User: The target is an S6 family IgA-specific metalloendopeptidase/adhesin from an unclassified Pseudomonas, possibly just one domain of it, and the binder is a 64-residue minibinder.

Target sequence: MLTRRTLTFPGDRHTVTGSLLPRELFDDCRLAEQLVQQAQAQARQILDQARSEALLLGRQAEEQARAEVLEQSLALLEDLRDQHQRREAAMLEVARELVSAAVQQVLNEQPPLQRIEAVLGHLLSAQPDEPLARLHCHPERLEELATCLQHGGREGWSLQGDPRLAADALSLRTERGEFNLDWHSLVQHVLP

Starting binder: SETMKQIAKYFLHASLVFYAFGKISEEELKEYMEEAAEILGISPDEVYDEMKKFADEKGIELNI

Where do they meet?

Expert: The site is a largely hydrophobic, helical surface, involving the target's stretch from about L92 to H122 and its tail from W183 to P192. Every structure and effect I describe comes from a computed model of the interface, not from measurement.

User: Would you be able to tell me whether I60E damages the interface?

Expert: The binder's I60 lies in a loop, against the target's V190. Yes, predicted binding suffers greatly. The variant cannot be placed reliably on the target, plausibly because a charged carboxylate is a poor partner for valine. The starting design remains the current lead.

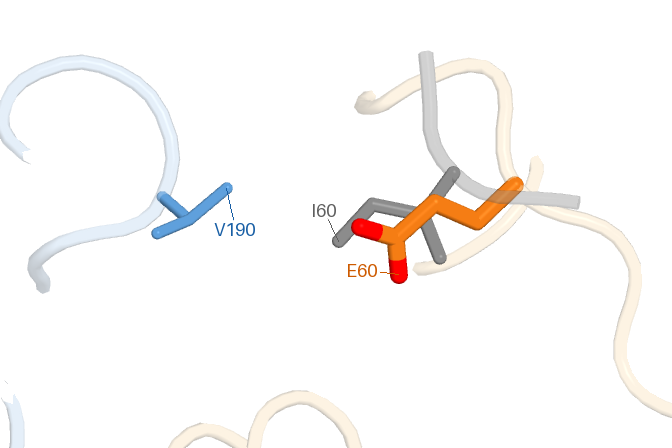
I60E beside the target's V190, with the old side chain gray, the new one orange and target residues blue. Each close-up shows one of several predicted models, with close polar atoms joined by dashes; only those that persist from model to model count as bonds in the text.

User: Say whether V17F+F54I raises binding.

Expert: The binder's V17, in helix 1, touches the target's V190, and F54, in helix 3, touches its P192. It doesn't; predicted binding falls sharply. No dependable complex emerges. Phenylalanine may crowd the interface, or isoleucine may fall short of the proline, but this step cannot separate the two.

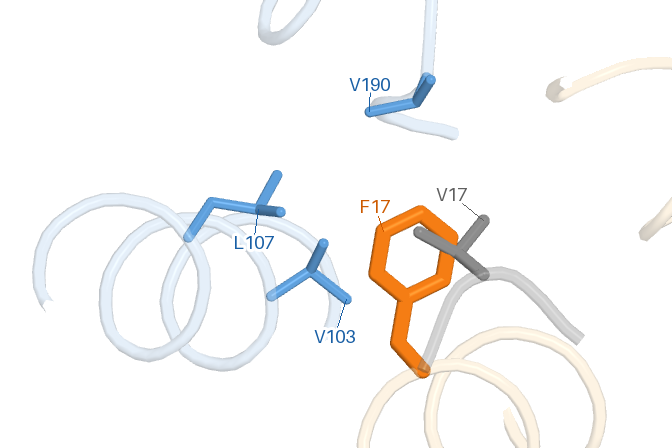
V17F with the target's V103, L107 and V190.

User: Does the K23E variant weaken or strengthen the association?

Expert: K23, in a binder loop, rests on the target's V106 and Q110 and hydrogen-bonds to the latter. The substitution is predicted to do neither, so it is not kept. Glutamate retains the V106 contact and the hydrogen bond, suggesting that the sign of the charge matters little here.

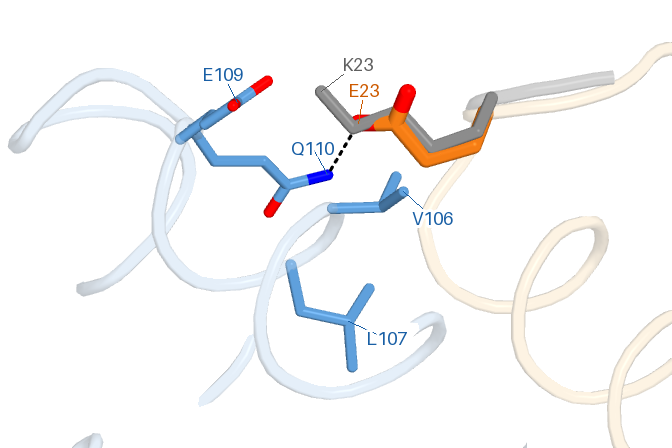
K23E with the target's V106, L107, E109 and Q110.

User: Does K58V damage the interface?

Expert: K58, in the binder's helix 3, hydrogen-bonds to the target's backbone at H189 and L191, while its own backbone bonds to H189. Yes, binding likely suffers badly. The binder's position becomes uncertain, perhaps because valine has neither the reach nor the amino group to hold that backbone.

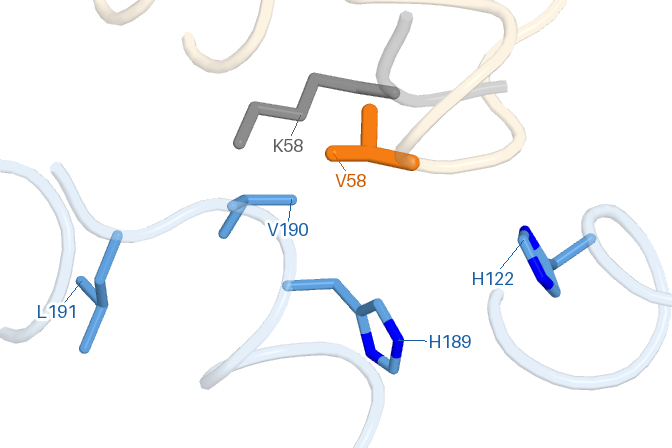
K58V with the target's H122, H189, V190 and L191.

User: Say whether K23Q raises binding.

Expert: This again replaces the lysine beside the target's V106 and Q110. It doesn't; predicted binding is flat, and the starting design stays. Glutamine touches only V106, so the hydrogen bond to Q110 appears dispensable.

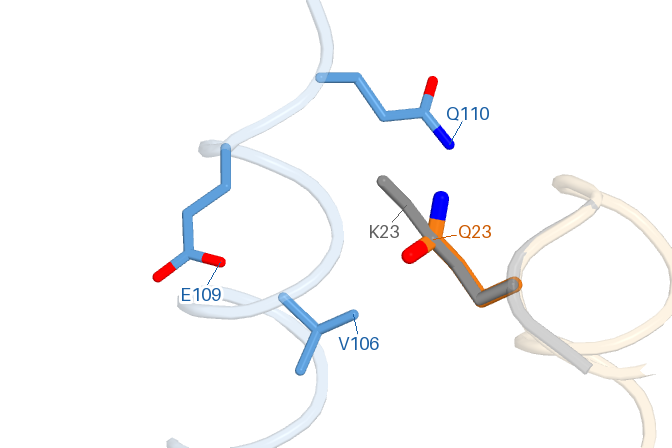
K23Q with the target's V106, E109 and Q110.

User: Does K23I weaken or strengthen the association?

Expert: The same lysine goes, with its amino group and its long chain lying along the target's V106 and Q110. The predicted association strengthens greatly, making this the current lead. Isoleucine touches both residues, although the hydrogen bonds to Q110 from the lysine and from the binder's F21 backbone disappear. A nonpolar neighbor for V106 seems worth more than those bonds.

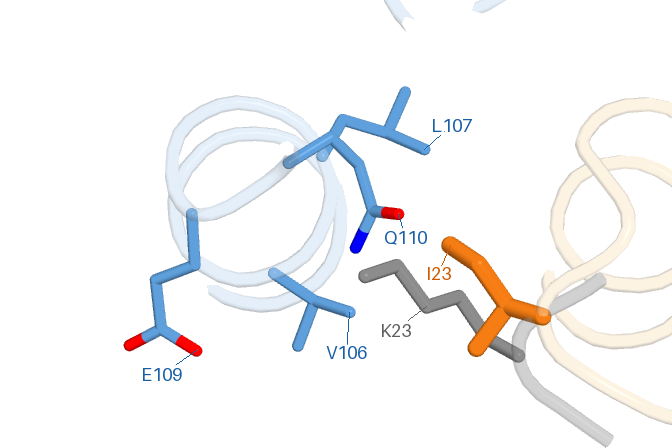
K23I with the target's V106, L107, E109 and Q110.

User: Can you tell me whether adding A14V harms the interface?

Expert: A14, in the binder's helix 1, only grazes the target's V99, V103 and P192. Yes, predicted binding suffers greatly. Valine meets V103 and P192, while the binder's Y10 reaches P192 and its T3 hydrogen-bonds to E88. However, the binder's I7, F11 and I23 lose the target's A95, V99 and V106, respectively. The extra bulk probably wedges the helix out of its seat.

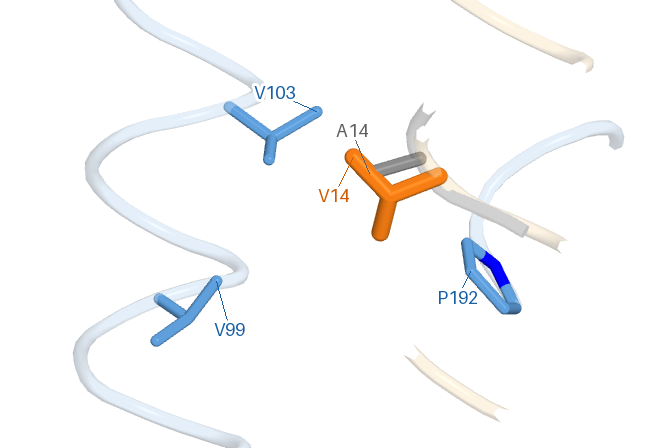
A14V with the target's V99, V103 and P192.

User: Say whether T3P+I60L raises binding.

Expert: In the current lead, T3 near the start of helix 1 touches the target's L92, and I60 only brushes its V190. It does raise predicted binding, and both substitutions are carried forward. Proline sits against the target's E88 and M91, and leucine settles onto V190. Proline is often tolerated in a helix's first turn, and leucine's shape may fit better, but neither can be credited alone.

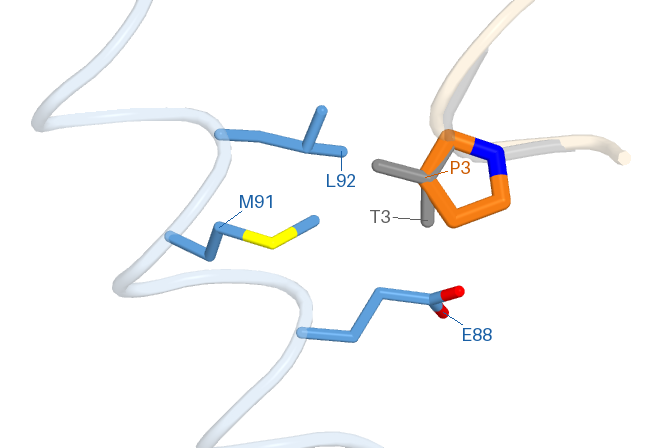
T3P with the target's E88, M91 and L92.

User: Does M4E+F18A weaken or strengthen the association?

Expert: Both are in the binder's helix 1, where M4 has no lasting target contact and F18 covers the target's V103 and V106. The pair weakens the predicted association. Neither new residue engages the target, though the binder's V17 gains V103 and its I23 gains L107. Losing the ring's hydrophobic cover is the likelier cause, but M4E may contribute.

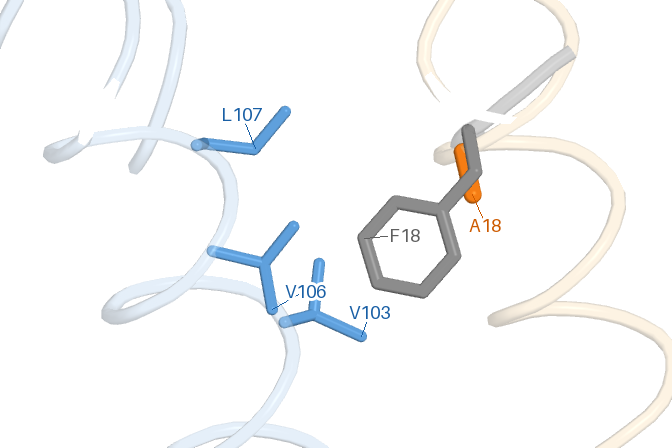
F18A with the target's V103, V106 and L107.

User: Would F21R damage the interface?

Expert: F21, in the binder's helix 1, nestles among the target's L107, A118, W183, L186 and V190. Yes, binding is expected to suffer severely. Arginine keeps L107 and A118 and gains a bond from its backbone to Q110, but loses the rest. This nonpolar pocket probably suits an aromatic ring far better than a charge.

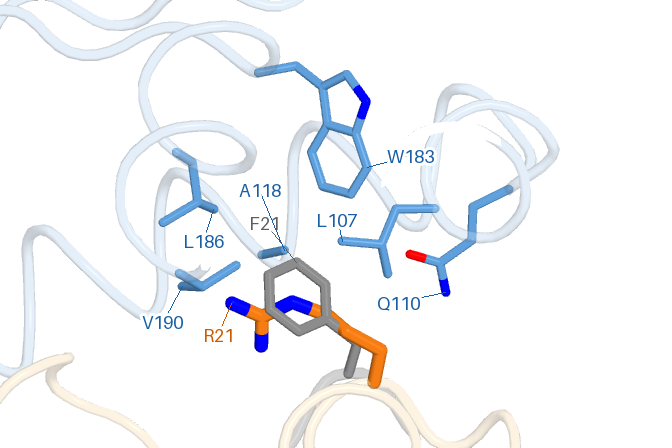
F21R with the target's L107, Q110, A118, W183, L186 and V190.

User: Say whether A14I+F54I raises binding.

Expert: The binder's A14 sits at the edge of contact with the target's V99, V103 and P192, and its F54 leans on P192. It doesn't; it lowers predicted binding. I14 meets V99 and V103, and the binder's H13 bonds to the backbone of V190. But I54 leaves the target, the binder's I7 loses L92 and A95, and its Y10 loses V99. Bulk at 14 may again displace the helix, though losing F54 could also matter.

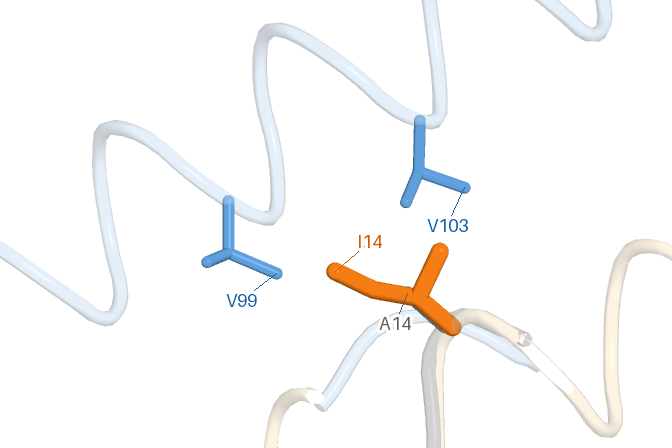
A14I with the target's V99 and V103.

User: Does F11L+H13Q weaken or strengthen the association?

Expert: In the binder's helix 1, F11 lies against the target's V99 and H13 just skims its P192. The pair strengthens the predicted association and joins the current lead. Glutamine rests more fully on P192, while leucine hardly reaches V99. A smaller residue at 11 might ease the helix's fit, or glutamine might suit the tail better; their shares are unresolved.

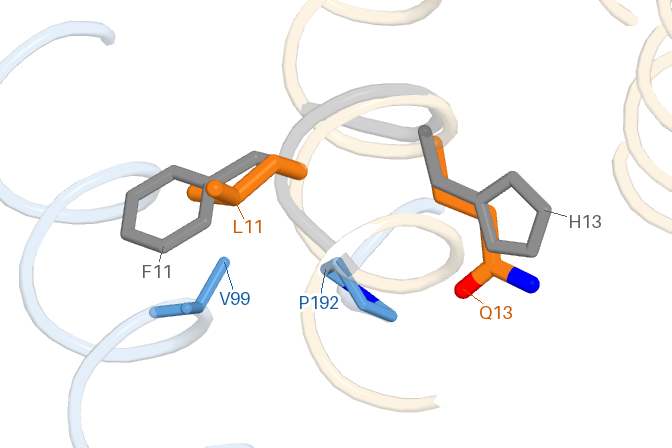
F11L+H13Q with the target's V99 and P192.

User: Can you tell me whether F18L+E50L damages the interface?

Expert: The binder's F18 now spans the target's V103, V106 and L107, while E50, in helix 3, makes no consistent contact. No, binding likely holds, though the current lead is unchanged. L18 touches only V106, and L50 stays off the target. Leucine may supply enough hydrophobic bulk at 18, unless E50L masks a loss.

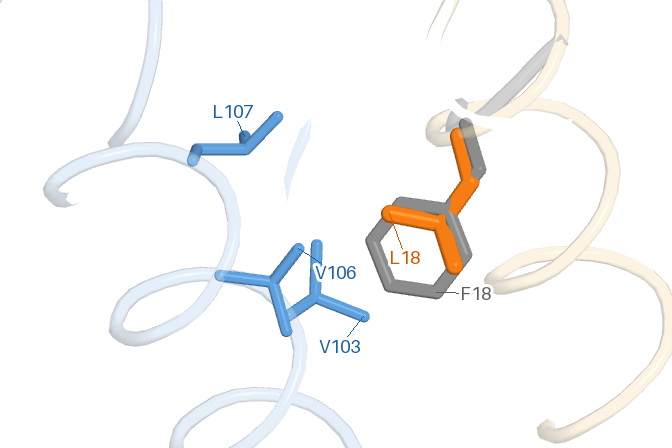
F18L with the target's V103, V106 and L107.

User: Say whether L60G raises binding.

Expert: The binder's loop residue L60 rests on the target's V190. It doesn't; modelled binding drops. Glycine gives up that contact, and a new one between the binder's E61 and the target's H122 does not compensate. As with I60E, the likely cost is losing a nonpolar partner for V190, and the loop may also loosen.

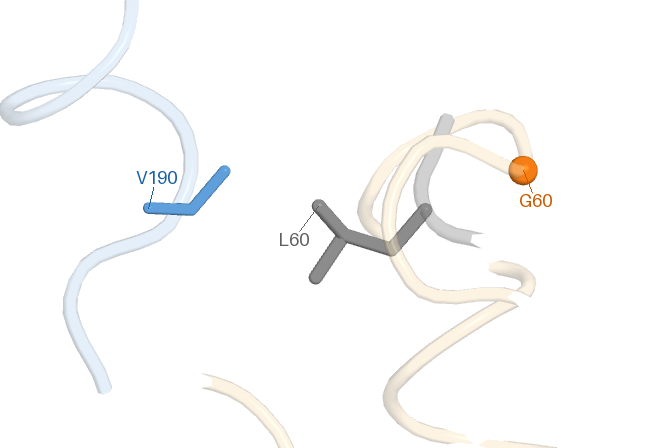
L60G with the target's V190.

User: Does F18L+K58E weaken or strengthen the association?

Expert: The binder's F18 covers the target's V103, V106 and L107, while its K58 lies along H189 and V190 and bonds to H189 and L191. The pair greatly weakens the predicted association. L18 keeps only V106, and E58 only its own backbone's bond to H189. The binder's L11 gains V99, but its Y10, V17 and F54 lose V99, L107 and P192, respectively. Since F18L is tolerated alongside E50L, suspicion falls on glutamate, whose side chain cannot donate hydrogen bonds to backbone carbonyls.

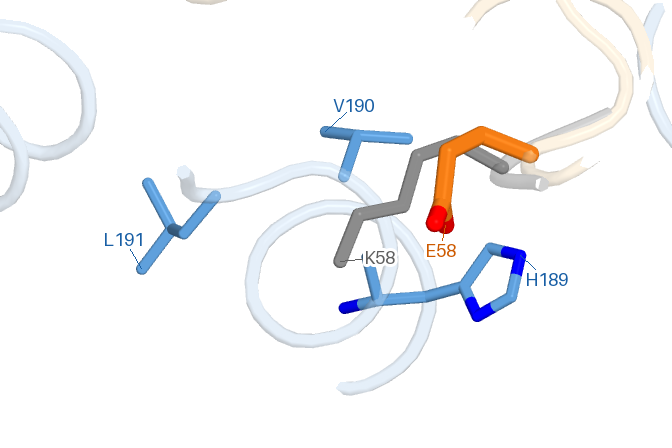
K58E with the target's H189, V190 and L191.

User: Would I23V damage the interface?

Expert: The binder's loop residue I23 touches the target's V106 and Q110. No, binding likely holds, and the current lead keeps isoleucine. Valine contacts only V106, which supports the idea that a nonpolar side chain against V106 matters more than reaching Q110.

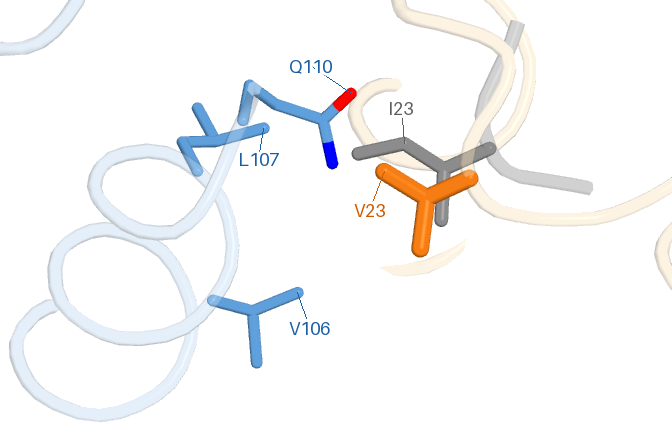
I23V with the target's V106, L107 and Q110.

User: Which design comes out best overall?

Expert: It is the one carrying T3P+F11L+H13Q+K23I+I60L, which has a confidently modelled interface and is predicted to bind far better than the starting design.

Final binder: SEPMKQIAKYLLQASLVFYAFGIISEEELKEYMEEAAEILGISPDEVYDEMKKFADEKGLELNI

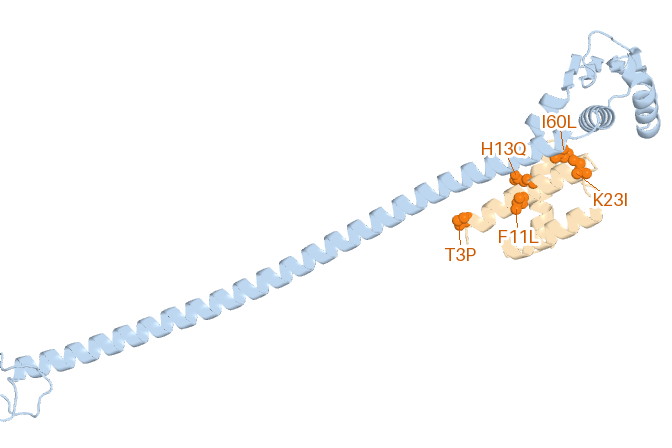
The whole final complex, with the target pale blue, the binder pale orange and side chains that differ from the start as orange spheres.

User: What does this target want from a binder?

Expert: The predictions favor hydrophobic coverage with a polar anchor at the target's tail. On the binder, that means phenylalanine at 21 for the pocket around the target's W183 and L186, isoleucine or valine at 23 against V106, a sizeable nonpolar residue at 18, and one such as leucine at 60 against V190. The anchor is lysine at 58, donating hydrogen bonds to the target's backbone at H189 and L191. The binder's P3 with L60, and L11 with Q13, are favored as pairs.

The predictions also favor keeping alanine at 14 and, less certainly, V17 and F54, whose replacements appear only in combinations. They argue against added bulk at 14, arginine at 21, valine or glutamate at 58, glutamate or glycine at 60, and probably alanine at 18.